# Shaping an antibody Fv against USP19

Our target was human ubiquitin carboxyl-terminal hydrolase 19 (USP19).

Target sequence: LAFVKNDSYEKGPDSVVVHVYVKEICRDTSRVLFREQDFTLIFQTRDGNFLRLHPGCGPHTTFRWQVKLRNLIEPEQCTFCFTASRIDICLRKRQSQRWGGLE

Starting Fv sequence: VH: QVQLVQSGAEVKKPGASVKVSCKASGYTFTDYYIHWVRQAPGQGLEWMGRINPSGGYTKYAPRLQDRVTMTRDTSTSTVYMELSSLRSEDTAVYYCARDEIVGATEVYYFDYWGQGTTVTVSS VL: DVVMTQSPLSLPVTLGQPASISCKSSQSLVYSDGNTYLNWFQQRPGQSPRRLIYKVSNRDSGVPDRFSGSGSGTDFTLKISRVEAEDVGVYYCMQGTHWPYTFGQGTRLEIK

This is the structural model for those sequences.
């Protein structure tokens, strides 16, 4: 499992947004798997700063970041997007309630 | 190892219903979609729909949505596909196939397939 | 519905020779996330389909490196660099970008 620089915030009553600060994501081999109370980010990257933190790893290494969530989500309504500078993950809460934290 | 094992061949009359089972093993059943795809004799493949076993939520091909029902039993890790009001053109091999759940983006990779179930509809 | 058109529909090939299968879609398969959800499946005689290639060019685990996929937008190609006897079967392209998801009509690869 990889350690990634990240932050998160609640966007209204129904969503949690997670930002993961890794650049140069390989779109063809990277994705997010959603389950009812966790997600797993699977990715490859050419981000030199990230790779320097993981000795022995390179652009073809598959990294995994799994987060056990504080509350339930609706997996089929969650989204992710790879941008030039980061990965954006939007979690759809199963219940419209304040979480007070991601994990 | 991932396996999808389907129920045996069926012979039906027009107007009847058929229910095909697909038993999953070798992975966490509720973490993946199960799709159904059929193949008429000498024809290509047609996607019928899929189910999320975790909540039982379904999505069906528009041409079949009035006749197809998909269900699951999490205690036996089994998905069922029922097709009603059978016609001769429903004669086909019916496959179940597994797929990752990647959120609202419904993109299909079909990484593992069952062995197929032949359904013959004849008068 | 997005129409997926394969050519040729029948492809006789001499053992050890290359094979090439074309797949064209009626709409771009580039999704809003920048990915292109074009997949290739192999169906050997009497068997269920098997995934070979996902997202245009990524070989699935256990697929020999003689299989390669390429293309973009609406035009895609599956190549087999040296056909072996075990490659006999029907090859399907499939798009997973647009609802409802659709397959090509299949290309039957046979040994001359």
């Amino acid at each position: 499992l990889a350690f990634v620089k990240n932050d998160s915030y609640e966007k209204g009553p129904d969503s949690v947004v997670v930002h993961v600060y890794v650049k140069e994501i390989c779109r063809d081999t990277s994705r997010v798997l959603f389950r009812e109370q966790d997600f797993t980010l699977i990715f490859q990257t050419r981000d030199g700063n990230f790779l320097r933190l993981h000795p022995g790893c390179g652009p073809h290494t598959t990294f995994r970041w799994q987060v056990k969530l504080r509350n339930l989500i609706e997996p089929e309504q969650c989204t992710f997007c790879f941008t030039a500078s980061r990965i954006d993950i939007c979690l759809r809460k199963r219940q419209s309630q304040r979480w007070g934290g991601l994990e | 190892q991932v396996q999808l094992v389907q129920s045996g061949a069926e012979v039906k009359k027009p107007g009847a219903s058929v229910k095909v089972s697909c038993k999953a093993s070798g992975y966490t059943f509720t973490d993946y979609y199960i799709h159904w795809v059929r193949q008429a004799p000498g024809q290509g493949l047609e996607w019928m729909g899929r189910i999320n076993p975790s909540g039982g939520y379904t999505k069906y091909a528009p041409r079949l949505q009035d006749r197809v029902t998909m269900t699951r039993d999490t205690s036996t890790s089994t998905v069922y596909m029922e097709l009603s009001s059978l016609r001769s053109e429903d004669t086909a091999v019916y496959y179940c196939a597994r797929d990752e759940i990647v959120g609202a983006t419904e993109v299909y990779y079909f990484d593992y397939w069952g062995q197929g179930t032949t359904v013959t509809v004849s008068s | 519905d997005v129409v997926m058109t394969q050519s040729p529909l029948s492809l006789p090939v001499t053992l050890g020779q290359p094979a090439s299968i074309s797949c064209k879609s009626s709409q771009s398969l580039v999704y809003s996330d920048g990915n292109t959800y074009l997949n290739w499946f192999q169906q050997r005689p009497g068997q269920s389909p098997r995934r070979l290639i996902y997202k245009v060019s990524n070989r699935d685990s256990g697929v020999p490196d003689r299989f390669s996929g390429s293309g973009s937008g609406t035009d895609f190609t599956l190549k087999i660099s040296r056909v072996e006897a075990e490659d006999v079967g029907v090859y399907y392209c499939m798009q997973g970008t647009h609802w409802p998801y659709t397959f090509g009509q299949g290309t039957r690869l046979e040994i001359k």

All the structures and binding effects you will meet here were computed rather than measured.

## The heavy-chain loops

Round 1 tried H:E100Y + H:I101M, and predicted binding was greatly reduced. (H: and L: mark the antibody's heavy and light chains, each numbered sequentially; unprefixed residues are the target's.) In CDR-H3, H:E100 had formed a salt bridge with R31 and rested against L33, while H:I101 had a backbone-to-backbone hydrogen bond with F34. The mutant could not be placed reliably. Losing the charge opposite R31 was a plausible cause, though the methionine may have contributed. The parent, meaning our best design so far, remained the starting Fv.

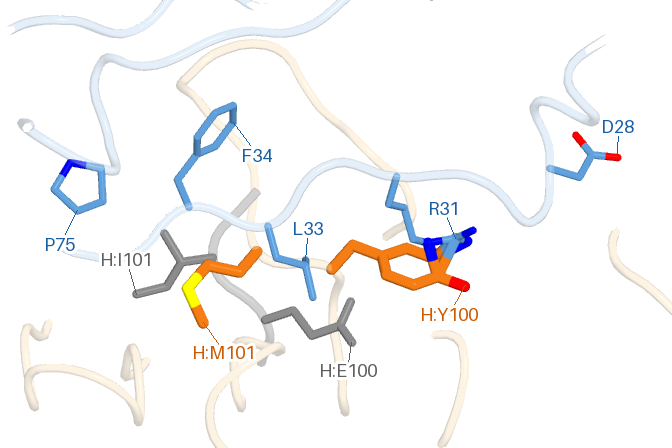
H:E100Y + H:I101M near R31, L33 and F34, with old side chains in gray, new ones in orange and target residues in blue. Each close-up shows one of several predicted models, with close polar atoms joined by dashes; the text follows the consensus of the predictions, so the two can differ.

With H:Y57S + H:A104Y in round 2, the modelled interaction got much weaker. H:Y57 had only grazed E76, whereas H:A104 had lain against Q77 and hydrogen-bonded, backbone to backbone, with E76 and C78. Such a close approach may leave little room for a tyrosine ring, but there was no trustworthy pose to confirm that.

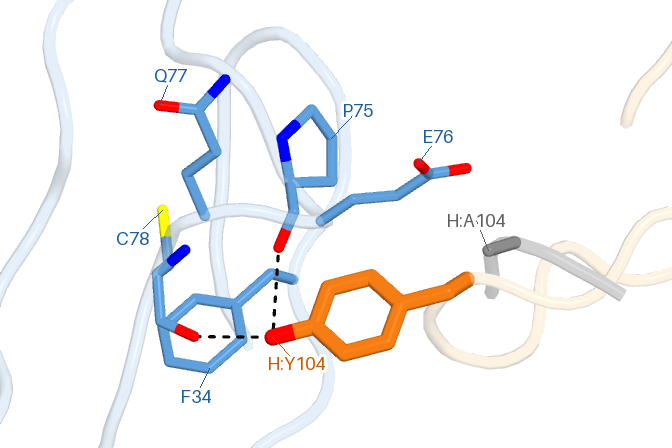
H:A104Y near E76, Q77 and C78, with the parent overlaid on the new pose.

Round 3 combined H:Y57S + H:I101F, and predicted binding fell sharply. The complex became too uncertain to read. Phenylalanine could in principle make the same backbone bond to F34 as isoleucine, so any harm from that mutation would more likely have come from its bulk or its effect on the loop's shape.

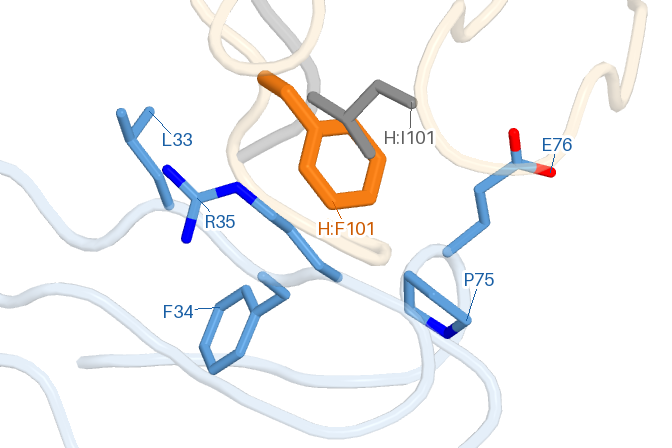
H:I101F with L33, F34, R35, P75 and E76.

Round 4, H:Y57S + H:T105F, also left the modelled interaction far weaker, with no dependable pose. H:T105 had made no lasting contact with the target, so lost contacts offered little explanation. At this point you might have suspected H:Y57S, but each time it had travelled with a new aromatic residue in CDR-H3.

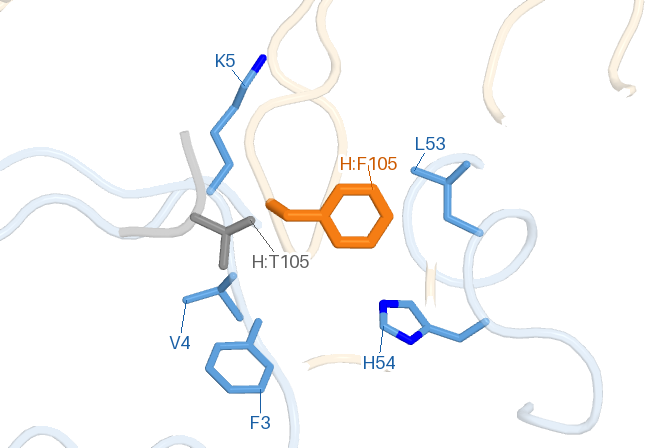
H:T105F near F3, V4, K5, L53 and H54, with the parent overlaid on the new pose.

## Around target residues E76 and D28

In round 5 came H:Y57S + L:K55R, and predicted binding improved. Where the tyrosine had merely brushed E76, H:S57 now donated a hydrogen bond to it. A hydroxyl on a short side chain apparently suited this carboxylate, which H:R50 and H:N52 already engaged at the start. L:R55 stayed against D28 and kept the lysine's hydrogen bond to that residue's backbone, but lacked its bond to the R27 backbone. The contacts pointed toward the serine, although neither mutation was tested alone. Both went into the new parent.

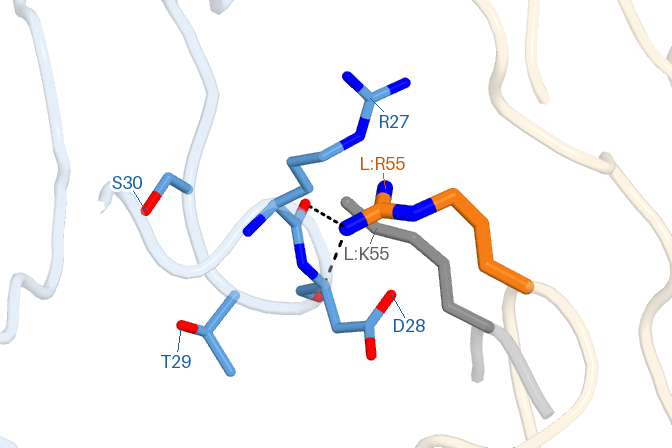
L:K55R beside R27, D28, T29 and S30.

Round 6 introduced L:R55K + L:N58R and left predicted binding essentially unchanged. The restored lysine lay against D28 and bonded to its backbone just as the arginine had, suggesting that either long, positive side chain could serve. L:N58 had touched D28, and L:R58 touched T29 instead. We kept the parent.

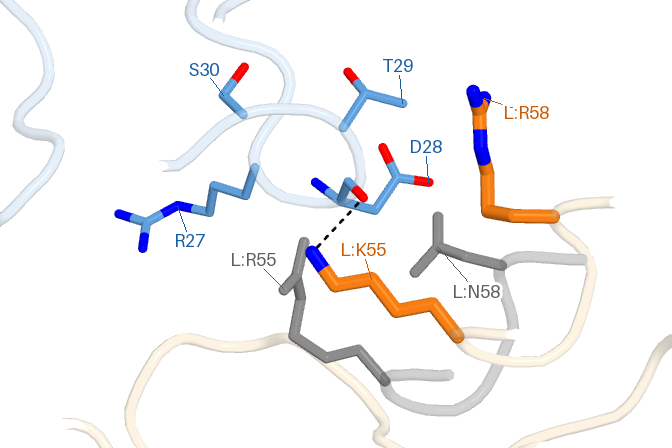
L:R55K + L:N58R beside R27, D28, T29 and S30.

For H:I101R + L:N58H, in round 7, the modelled interaction was much weaker. The parent's backbone bond from H:I101 to F34 and its contact between L:N58 and D28 gave way to an uncertain arrangement. Methionine, phenylalanine and arginine had now all replaced H:I101 in designs that fared badly. Perhaps the beta-branched isoleucine helped hold the backbone extended for pairing, though each replacement had come with a second mutation.

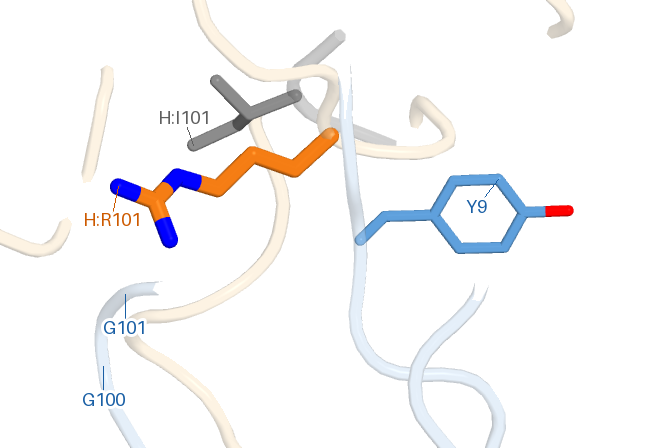
H:I101R near Y9, G100 and G101, with the parent overlaid on the new pose.

Round 8 brought L:Y31F + L:S32T + L:R55K, and predicted binding dropped steeply. No convincing pose emerged. Neither L:Y31 nor L:S32 had held a steady contact, and lysine had reproduced the D28 contacts of L:R55 in round 6. These were chemically modest changes, and the contacts did not explain their cost.

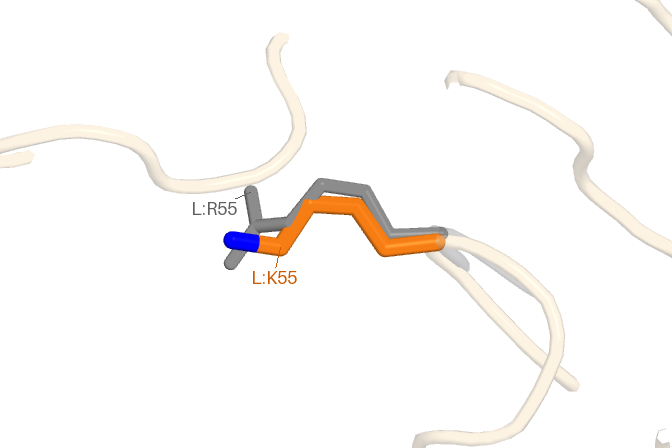
L:R55K with the parent overlaid on the new pose and no target residue close enough to draw.

Round 9 paired L:N35F + L:R55K, and the modelled interaction got slightly stronger. L:N35 had only skimmed R27, while the phenylalanine lay against both R27 and D28, its broad ring perhaps covering this target loop a little better. L:K55 preserved the arginine's contacts with D28. This became the parent, which now differed from the start by H:Y57S + L:N35F.

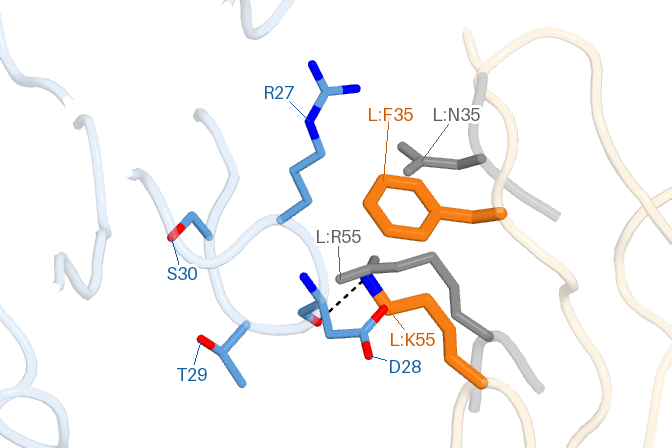
L:N35F + L:R55K beside R27, D28, T29 and S30.

## The target's strands and neighboring loops

Predicted binding was greatly reduced by round 10's H:T105W + L:F35N. The reversion removed the ring that had covered R27 and D28, and the mutant's placement was unreliable. Since gaining that ring had accompanied only a slight benefit, the tryptophan seemed the likelier culprit. As in round 4, an aromatic residue replacing H:T105, which had no stable target contact, may have disturbed the loop.

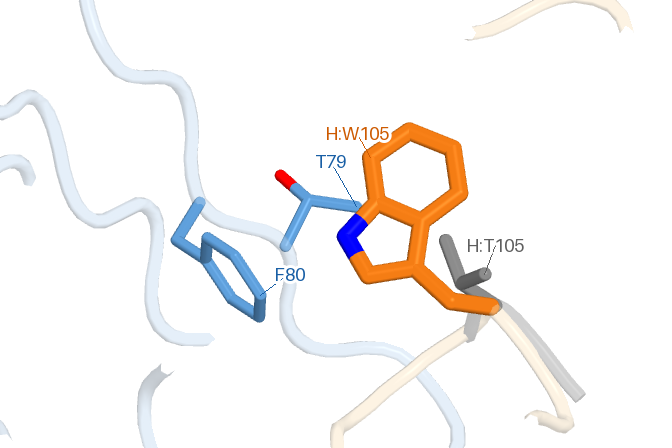
H:T105W with T79 and F80.

Round 11 made H:G103Y + H:A104L + L:F35Q, and the modelled interaction weakened drastically. H:G103 had sat lightly against F34, P75, E76 and C78, right beside the backbone bonds of H:A104. Larger side chains could have pushed this stretch away from the target, and replacing glycine also restricts how a loop can bend. With the L:F35 ring gone too, and no credible pose, we could not divide the blame.

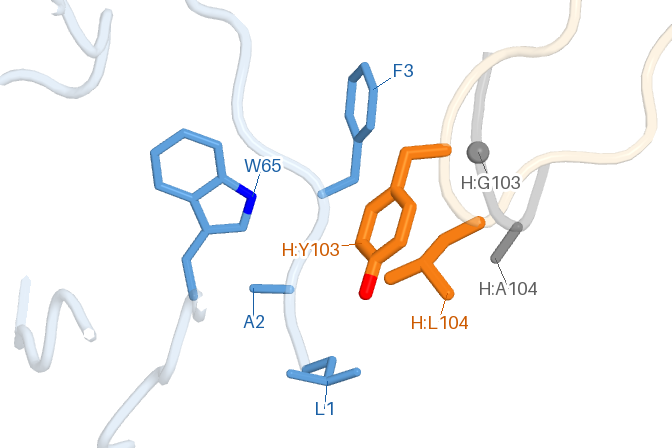
H:G103Y + H:A104L near L1, A2, F3 and W65, with the parent overlaid on the new pose.

In round 12, H:S54R + L:F35N gave far weaker predicted binding. H:S54 had nestled against E36 and hydrogen-bonded to it. You might expect an arginine to welcome a nearby glutamate, yet this mutant, which also lacked the ring over R27 and D28, found no well-defined position. A site that fitted serine may have been too cramped for so long a side chain.

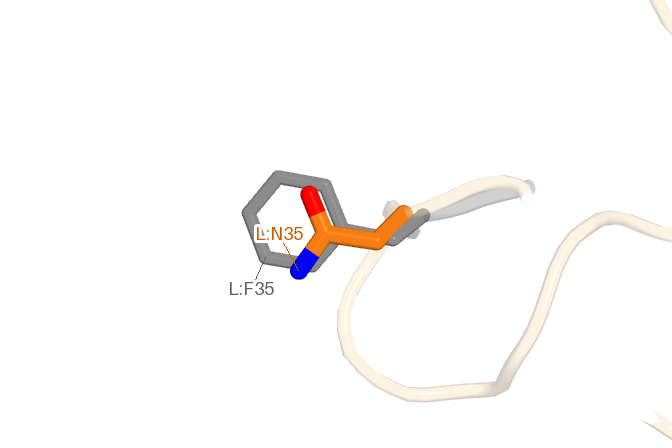
L:F35N with the parent overlaid on the new pose and no target residue within drawing range.

Round 13 combined H:V102L + H:E106P + L:F35N, and the modelled interaction got stronger. H:V102 had touched R31, and the longer leucine reached the hydrophobic L33 as well. H:E106 had held a negative charge close to E76. Proline made no steady contact, but it removed that likely repulsion and may have stiffened the loop.

There were losses too. L:N35 again only grazed R27, and the H:D31 salt bridge to R35, the H:A104 contact with Q77 and the L:K55 bond to the D28 backbone all disappeared. The heavy-chain mutations presumably outweighed these, in unknown shares. All three mutations were carried into the new parent.

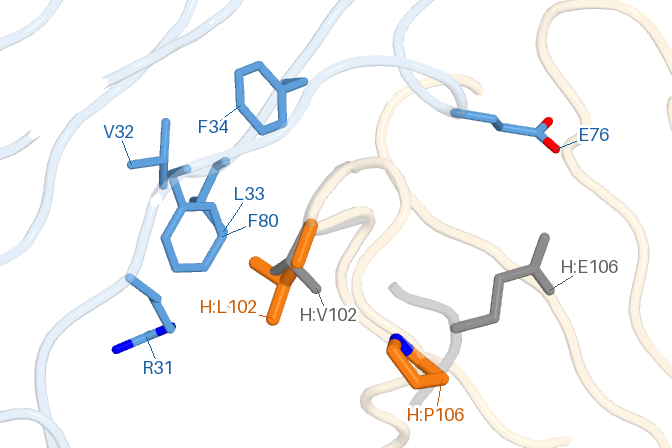
H:V102L + H:E106P with R31, L33, F34, E76 and F80.

Round 14 tested H:S54Y alone, and predicted binding was reduced. The tyrosine kept the serine's hydrogen bond and packing with E36 and added both with R94. Elsewhere, H:D31 regained its salt bridge to R35, and H:I101 touched E76. These richer contacts did not explain the decline, although, together with round 12, the result suggested that a small residue suited this position. The serine stayed.

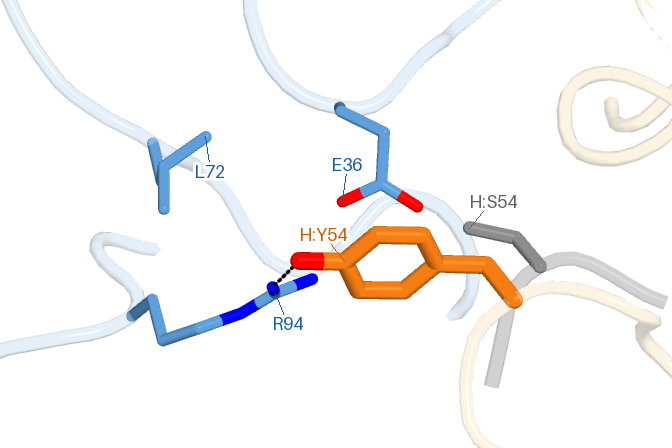
H:S54Y with E36, L72 and R94.

With H:L102W in round 15, the modelled interaction became far weaker. Leucine had fitted against R31 and L33, whereas the tryptophan mutant could not be positioned with confidence. Here a single mutation was responsible. Since valine and leucine had both been accommodated, the large, rigid indole probably exceeded the available space.

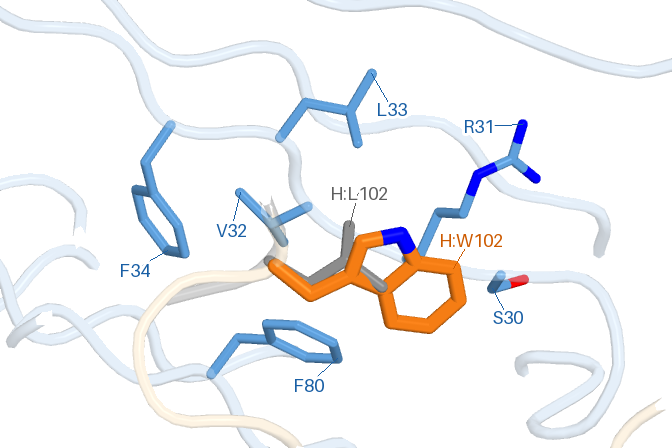
H:L102W with R31, V32, L33, F34 and F80.

## What this target wanted from a binder

The best design overall came from round 13 and differed from the start by H:Y57S + H:V102L + H:E106P, the light chain having returned to its original sequence. Its predicted binding was greatly improved over the start, with moderate confidence in the modelled interface.

Final Fv sequence: VH: QVQLVQSGAEVKKPGASVKVSCKASGYTFTDYYIHWVRQAPGQGLEWMGRINPSGGSTKYAPRLQDRVTMTRDTSTSTVYMELSSLRSEDTAVYYCARDEILGATPVYYFDYWGQGTTVTVSS VL: DVVMTQSPLSLPVTLGQPASISCKSSQSLVYSDGNTYLNWFQQRPGQSPRRLIYKVSNRDSGVPDRFSGSGSGTDFTLKISRVEAEDVGVYYCMQGTHWPYTFGQGTRLEIK

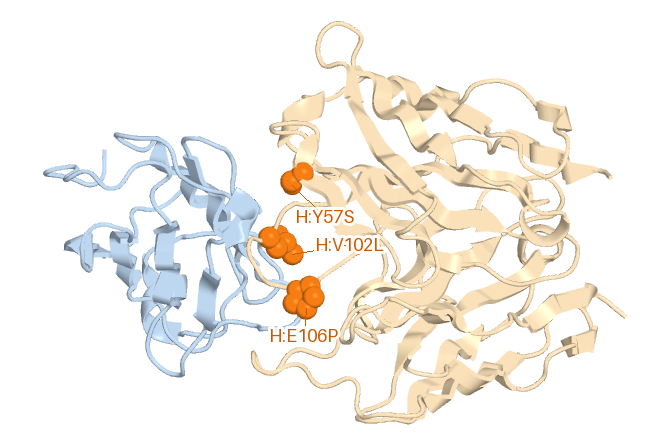
The whole final complex, with the target in pale blue, the binder in pale orange and the side chains that differ from the start as orange spheres.

So what did the predictions favor? Along the target strand from R31 to F34, they favored acidic H:E100 opposite R31, isoleucine at H:101 pairing with the F34 backbone, and a medium-sized aliphatic residue, H:L102, over R31 and L33. Small residues at H:103 and H:104 seemed to let the loop approach the C78 backbone.

Around E76, the favored design offered a positive charge from H:R50, hydrogen bonds from H:N52 and H:S57, packing from H:Y33, and no acid at H:106. The small hydroxyl side chain of H:S54 met E36, and H:D31 rested against R35. On the light chain, L:D33, L:K55 and L:N58 held R27 and D28, with either lysine or arginine acceptable at L:55.

The main thing to avoid was bulk. Every design that put an aromatic residue anywhere from H:100 to H:105 had much weaker predicted binding, though only H:L102W was tested alone, and designs with large residues at H:54 also lost ground. The predictions favored modest side chains, matched charges and a CDR-H3 backbone free to pair with the target.